Engineer: The target is an anti-sigma factor antagonist from the Terrabacteria group.

Target sequence: MIEFAVHTRADGVGVVVPQGRLNMVAARRLKDVLSELVAAGTARIVVDLAETTFLDSSGLGALIGGLKAARQAGGDLRIARPTPAVSSVFELTNLDRVLRARDSVEDAFDD

Starting minibinder: MSEEERKAFTRSTFRHMGEALEDDVESITAAEAIEAFKTPEKAEKLYEELRPILSKYGLGYGMDDPAKRRLAGLGLVRFLLERERERRQ

The predicted pose of the binder on its target:
Amino acid sequence: MIEFAVHTRADGVGVVVPQGRLNMVAARRLKDVLSELVAAGTARIVVDLAETTFLDSSGLGALIGGLKAARQAGGDLRIARPTPAVSSVFELTNLDRVLRARDSVEDAFDD
Amino acid sequence: MSEEERKAFTRSTFRHMGEALEDDVESITAAEAIEAFKTPEKAEKLYEELRPILSKYGLGYGMDDPAKRRLAGLGLVRFLLERERERRQ
């Protein structure tokens, strides 16, 4: 079972930290977490993948759905710190151009 | 991962992308999507129709590889077939 650490920074950025495998069951949970954040008014979200050990196609779909929801609300969804295994999944699907990984959670929205 | 596993993974990923974009692709039927795979010209037409939708969310400009575009299209077809089946229940 995957755990999600969720908190909102003082600057209003939502931080979501999946811990473990982002398989089909976890992806549904992630989709719900991201939807709830946006519905609560948190439109800038960073998903910290440092503790995500596995990401399948369901997990990618959940991230894209969250990106759509955040952008519809006027914000964005960004990822930080993917492991090499997770980065390979992004590259395999050409989603590395869409979900460009950031080096840190703290600076994910510092463009 | 074998080549066939990589292709299946890519198709599955774009099926889930179709789910995420369901409201945006509402007007595309499975029949129309299947038609797109009959010739390269029809496939490119579908991608050009999808381009505004994908670029609205920053998703559209990574599809330079025709083989990946084809796998993405097959994923969309699978999503649309599943949607059609669900709506008939």

Every structure and binding outcome here is a computational prediction, not an assay result.

Do lysine in place of the binder's Arg6 and tyrosine in place of its Asp24 raise binding?

Analyst: They don't; they lower predicted binding. In the starting design, our template, Arg6 rests against target Leu92 and Asp24 forms a salt bridge with target Lys68. The candidate has no reliable bound pose. Tyrosine cannot supply that bridge, but this pair alone doesn't show which change is responsible.

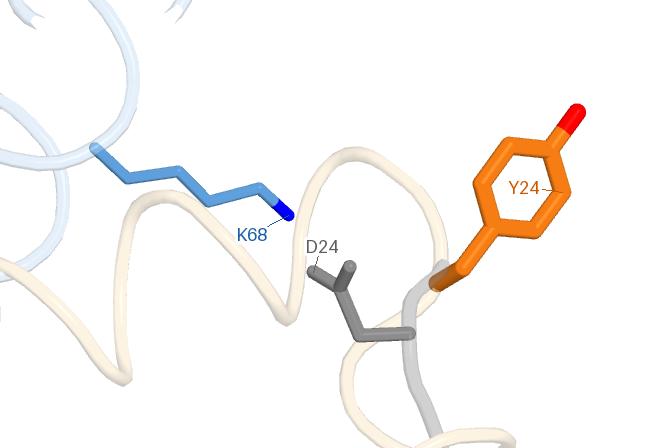
Tyrosine (orange) in place of binder Asp24 (gray), laid onto the template's pose, with target Lys68 in blue. In every panel, a dashed line is a polar contact in that particular model; the discussion ignores those that don't recur across predictions.

Engineer: Is complex formation favoured or disfavoured by asparagine in place of binder Asp24?

Analyst: Disfavoured, in the prediction. Asparagine keeps roughly the size and shape of aspartate but lacks its negative charge, and no dependable complex emerges. That suggests the pairing with target Lys68 needs the charge itself, beyond an ability to hydrogen-bond.

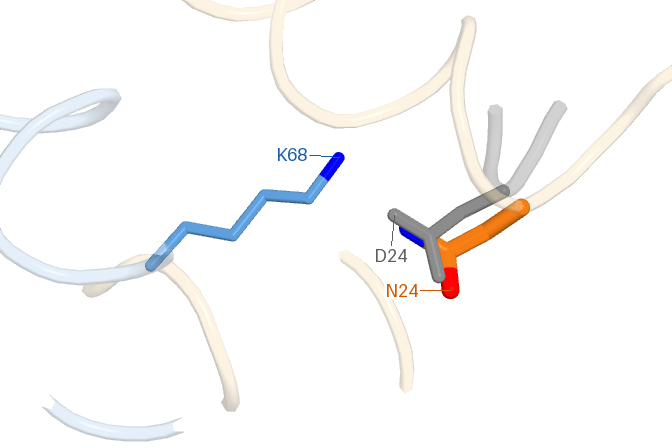
Asparagine in place of binder Asp24, laid onto the template's pose beside target Lys68.

Engineer: Label the binder with tryptophan in place of Phe9 and phenylalanine in place of Tyr57 as gain, loss or neutral.

Analyst: A predicted loss. Phe9 nestles among target Asp56, Ser57, Leu60, Val89, Leu92 and Thr93, where a larger ring may not fit. Binder Tyr57 lies against target Lys68 and hydrogen-bonds to Gln72, a bond that removing its hydroxyl could break. The candidate's placement is uncertain, so both explanations are inferences.

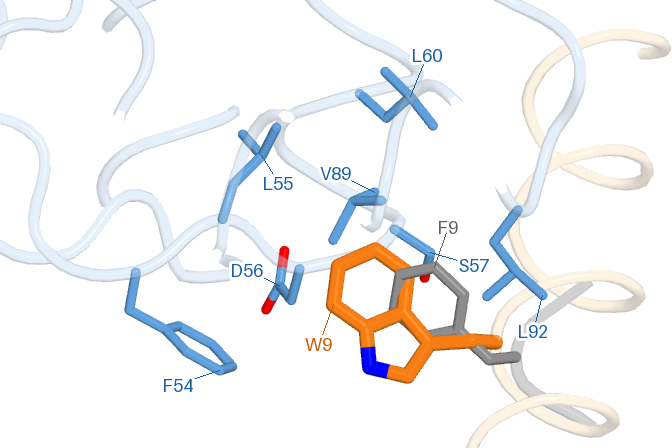
Tryptophan in place of binder Phe9, among target residues including Asp56, Ser57, Leu60, Val89 and Leu92.

Engineer: Would swapping the template for a candidate with proline in place of Leu21 and methionine in place of Leu59 improve our binder?

Analyst: No, it's a computed setback, with no clear binding arrangement. Leu21 only grazes target Lys68, but it sits in the binder's first helix, which proline could disrupt. Leu59 meets target Ile64 and Val98, where the more flexible methionine might fit less snugly. The two effects can't be separated.

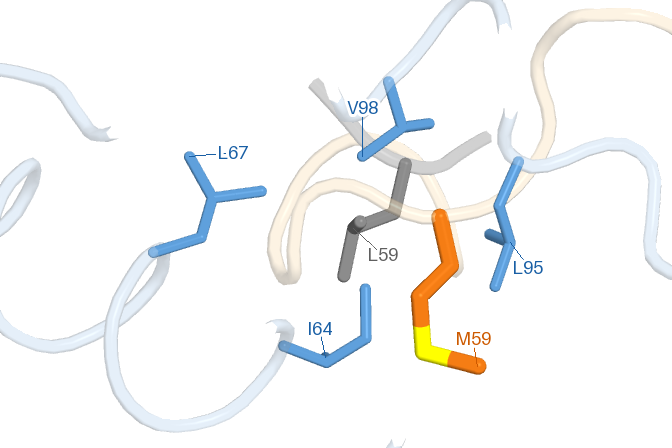
Methionine in place of binder Leu59, with target Ile64, Leu67, Leu95 and Val98.

Engineer: Tag the binder with methionine in place of Phe14 and lysine in place of Asp23: better, worse or tie.

Analyst: Worse, as modelled. These first-helix residues make only glancing contact, Phe14 with target Thr93 and Asp23 with target Lys68, and the candidate has no settled pose. The contacts explain little, though a new positive charge near that lysine could be unwelcome.

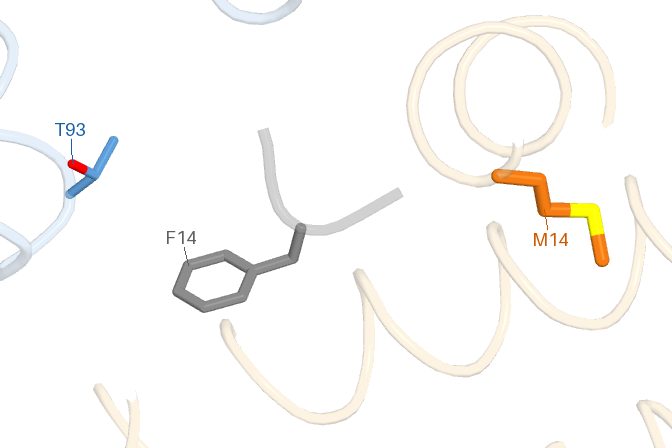
Methionine in place of binder Phe14, laid onto the template's pose near target Thr93.

Engineer: Is the candidate with aspartate in place of Ser12 and glutamate in place of Ala20 predicted to bind more strongly?

Analyst: No, it appears comparable, so the template stays. Position 12 loses its hydrogen bond to target Ser57. Position 20 trades packing against target Ile64 for Lys31 and Gly65, adds a salt bridge to Lys31, and keeps its backbone hydrogen bond to target Lys68. The gains and losses may cancel.

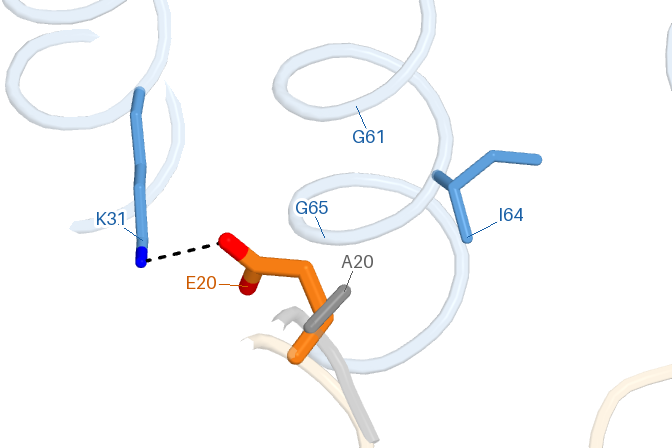
Glutamate in place of binder Ala20, with target Lys31, Gly61, Ile64 and Gly65.

Engineer: Say whether tyrosine in place of binder Asp24 raises binding on its own.

Analyst: It doesn't; predicted binding falls, and the pose is unresolved. This change is therefore harmful even without lysine at position 6. Both neutral replacements for Asp24 fare worse, which points to the value of its salt bridge with target Lys68.

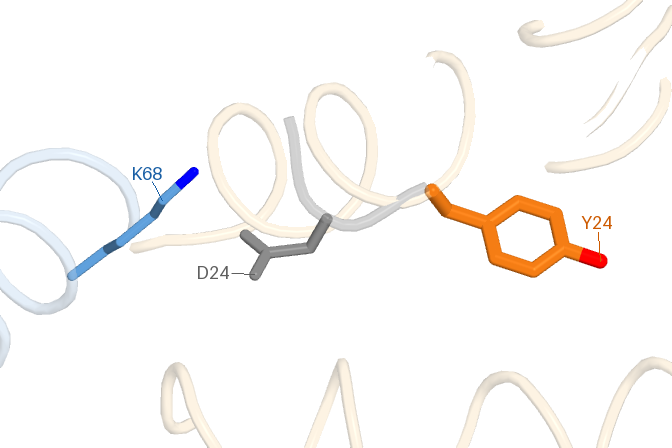
Tyrosine in place of binder Asp24, overlaid on the template's pose with target Lys68.

Engineer: Do tyrosine in place of binder Ser12 and isoleucine in place of binder Tyr57 favour or disfavour the complex?

Analyst: They are predicted to disfavour it. The small Ser12 hydrogen-bonds to target Ser57, and tyrosine may crowd that spot. Isoleucine lacks the reach and hydroxyl of Tyr57, which lies along target Lys68 and Gln72. No trustworthy pose emerges, and either change could be responsible.

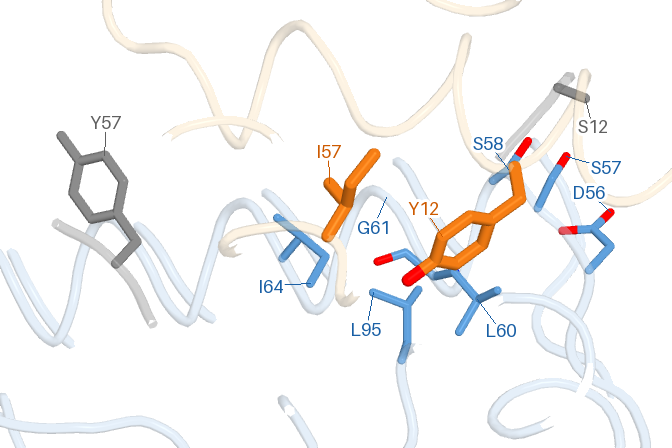
Isoleucine in place of binder Tyr57 and tyrosine in place of Ser12, laid onto the template's pose, with target residues including Ser57, Leu60 and Ile64.

Engineer: Gain, loss or neutral for the binder with phenylalanine in place of Ala20 and glutamate in place of Asp64?

Analyst: A loss in computed binding. Ala20 tucks against target Ile64, where a rigid ring could clash, while Asp64 has no lasting target contact. That makes position 20 the likelier cause, but the changes come together and the candidate can't be placed reliably.

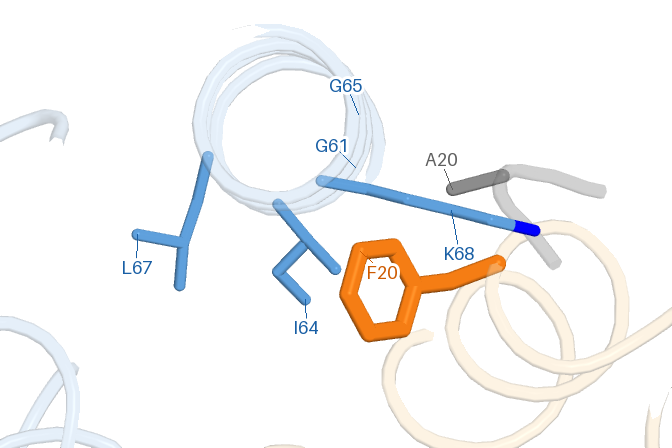
Phenylalanine in place of binder Ala20, with target Gly61, Ile64, Gly65, Leu67 and Lys68.

Engineer: Would aspartate in place of Ala20 and serine in place of Gly62 improve on the template?

Analyst: No, a predicted setback, with no well-defined complex. Aspartate may be too short to reach target Lys31 as glutamate does. Serine might instead disturb the backbone hydrogen bond from binder Gly62 to target Asn94. Neither change is isolated.

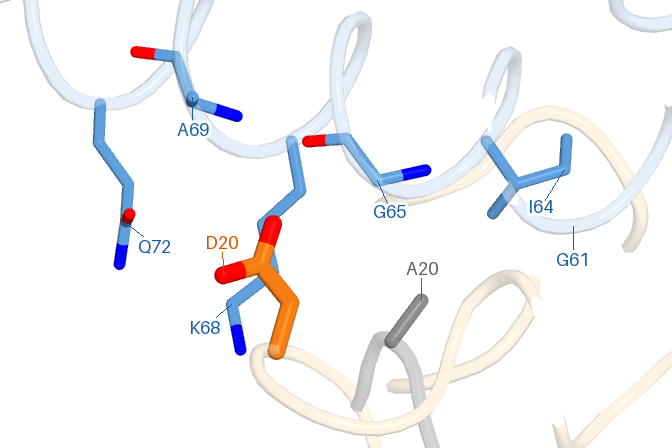
Aspartate in place of binder Ala20, laid onto the template's pose near target Ile64, Gly65 and Lys68.

Engineer: Better, worse or tie for arginine in place of binder Ala20 alone?

Analyst: Worse, by prediction. Alanine's small methyl group beside target Ile64 becomes a long, positive side chain, and the pose turns uncertain. Since glutamate is tolerated in one candidate, size seems an incomplete explanation; repulsion from target Lys31 and Lys68 may contribute.

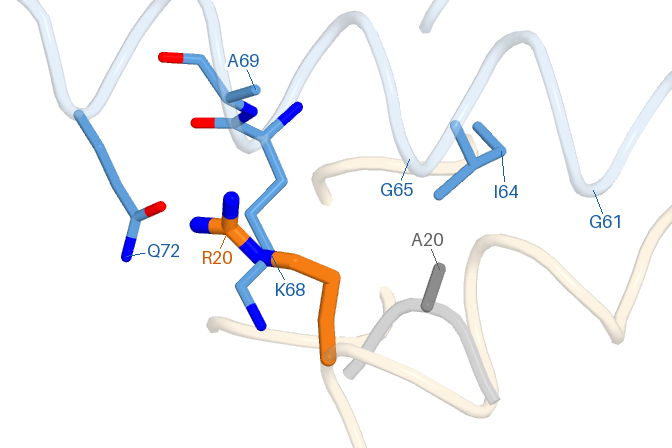
Arginine in place of binder Ala20, laid onto the template's pose near target Ile64, Lys68 and Gln72.

Engineer: Is the candidate with valine in place of Ala67 and aspartate in place of Arg78 predicted to bind more strongly?

Analyst: Yes, it appears to, and it becomes the template with both changes. These positions lie in the binder's fifth helix, and neither touches the target steadily before or after. The contacts don't explain the gain, though an effect on the binder's own packing or overall charge is possible.

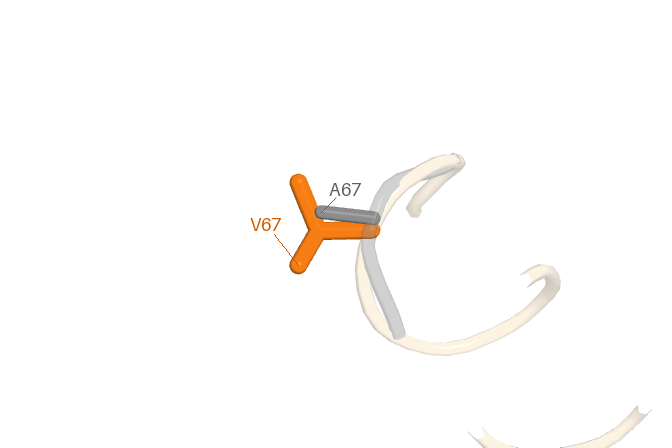
Valine in place of binder Ala67, with no target residue near enough to draw.

Engineer: Do glutamate in place of binder Ala20 and threonine in place of the binder's own Lys68 raise binding?

Analyst: They don't; predicted binding drops sharply. Binder Lys68 hydrogen-bonds to target Asn94 and the backbone of Leu92, and threonine is probably too short to do the same. Glutamate's earlier tie casts suspicion on threonine, but that tie involves a different partner change and template, and this candidate gives no credible pose.

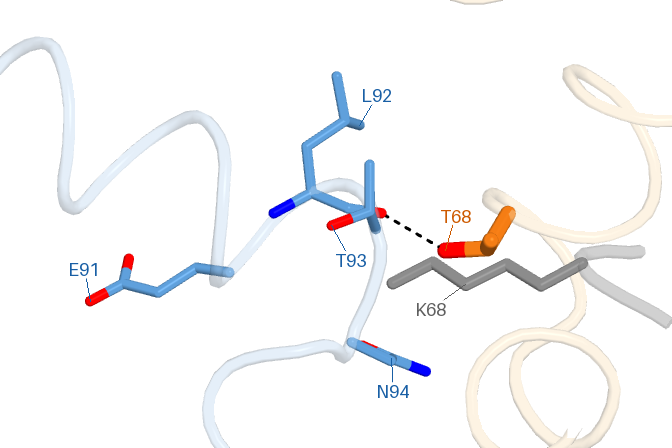
Threonine in place of binder Lys68, with target Glu91, Leu92, Thr93 and Asn94.

Engineer: Is complex formation favoured or disfavoured by tryptophan in place of binder Glu22?

Analyst: Disfavoured, as computed. Old and new side chains alike only brush target Lys68, so the contacts offer no clear reason. Losing a negative charge near that lysine might matter.

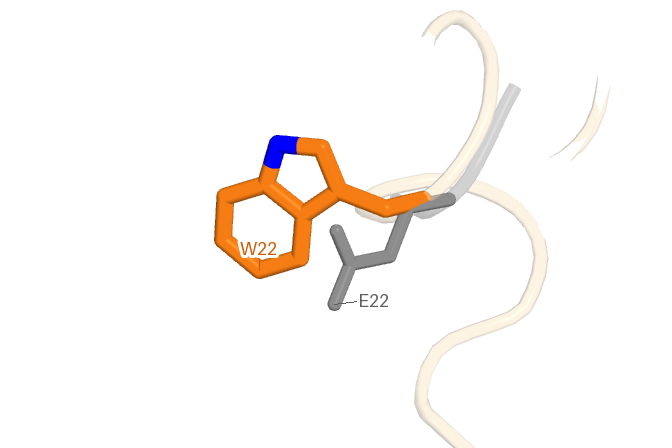
Tryptophan in place of binder Glu22, with no target residue close enough to show.

Engineer: Label the binder with lysine in place of Arg6 and methionine in place of Phe37 as gain, loss or neutral.

Analyst: A large predicted gain, and both changes join the template. Lys6 leans on target Leu92 as arginine does, and position 37, in the second helix, has no steady target contact either way. Elsewhere, binder Met17 picks up packing with target Leu95, while binder Tyr57 loses its hydrogen bond to target Gln72. The binder may settle differently, but neither change can take sole credit.

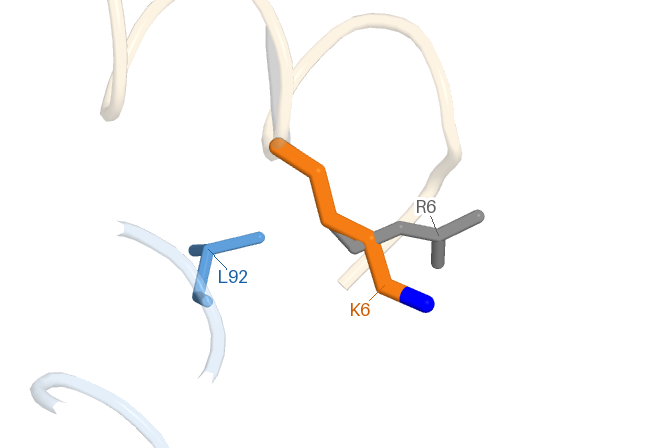
Lysine in place of binder Arg6, beside target Leu92.

Engineer: Would swapping the template for a candidate with histidine in place of Phe9 and valine in place of Thr13 be an improvement?

Analyst: No, a large predicted setback. His9 keeps target Ser57 and Leu92 but loses Asp56, Leu60, Val89 and Thr93. Val13 retains target Leu60 and Thr93 and adds Ser57, and binder Ala20 gains packing against target Ile64. The smaller, more polar ring probably fills a largely hydrophobic site poorly, though valine may share the blame, and binder Met17 also loses target Leu95.

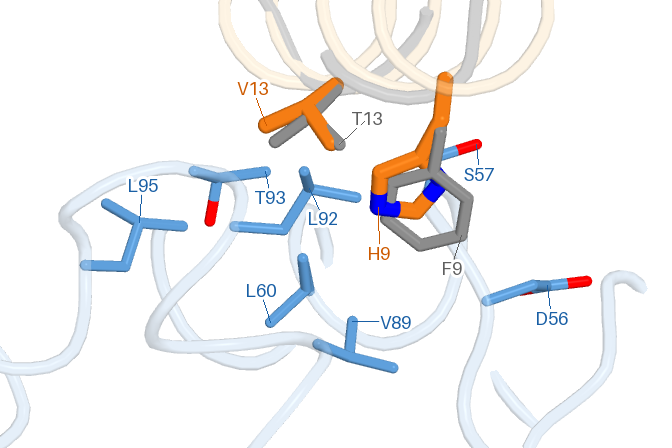
Histidine in place of binder Phe9 and valine in place of Thr13, with target residues including Ser57, Leu60, Val89, Leu92 and Thr93.

Engineer: Tag leucine in place of binder Gly62 as better, worse or tie.

Analyst: Far better in predicted binding, so it enters the template. Glycine's backbone hydrogen bond to target Asn94 gives way to leucine packing against Asn94 and Leu95. Neighbouring binder Tyr61 gains hydrogen bonds to the backbone of target Asn94 and Val98, and binder Thr13 now meets target Ser57, although binder Lys68 loses its hydrogen bond to Asn94. Leucine seems to cover surface that glycine leaves bare, seating the fourth helix more closely.

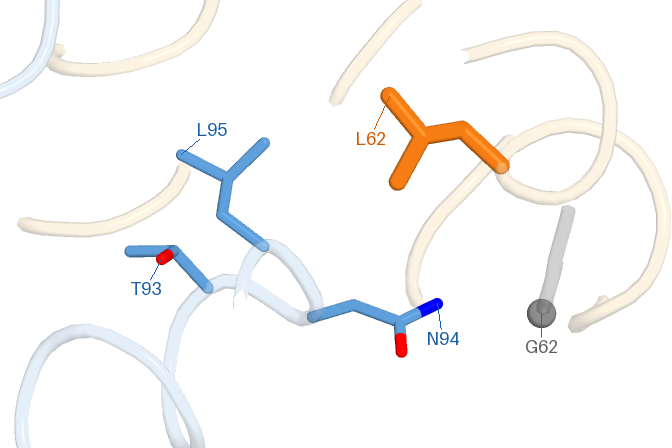
Leucine in place of binder Gly62, with the old binder laid onto the new pose beside target Thr93, Asn94 and Leu95.

Engineer: Which design is best overall?

Analyst: The one carrying Lys6, Met37, Leu62, Val67 and Asp78. It has a confidently modelled interface and is predicted to bind far better than the start.

Its sequence: MSEEEKKAFTRSTFRHMGEALEDDVESITAAEAIEAMKTPEKAEKLYEELRPILSKYGLGYLMDDPVKRRLAGLGLVDFLLERERERRQ

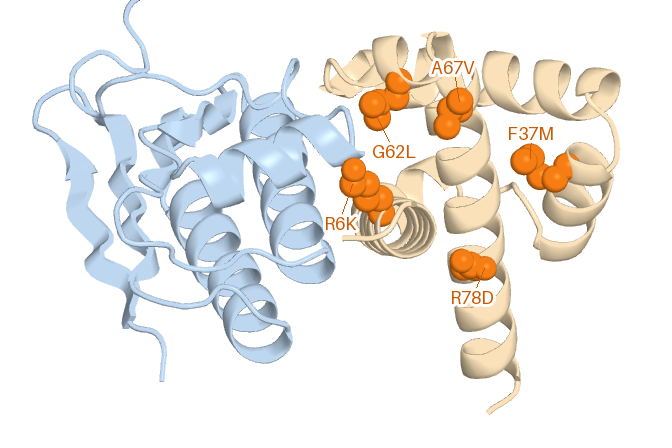
The whole final complex, with the target pale blue, the binder pale orange and side chains that differ from the start as orange spheres.

Engineer: What does this target want from a binder?

Analyst: The predictions favour hydrophobic packing edged by polar contacts. On the binder's first helix, that means phenylalanine at 9 against target Leu60, Val89 and Leu92, Met17 against target Ile64, and a negative charge at 24 for target Lys68. On the fourth helix, they favour leucine at 62 against target Asn94 and Leu95, with Leu59 on target Ile64 and Val98 and Tyr61 bonding to the target's backbone.

They disfavour neutral replacements for binder Asp24, arginine at 20 and tryptophan at 22. Paired changes also argue, less directly, against proline in the first helix, a larger or more polar ring at 9, and replacing the binder's Tyr57 or Lys68.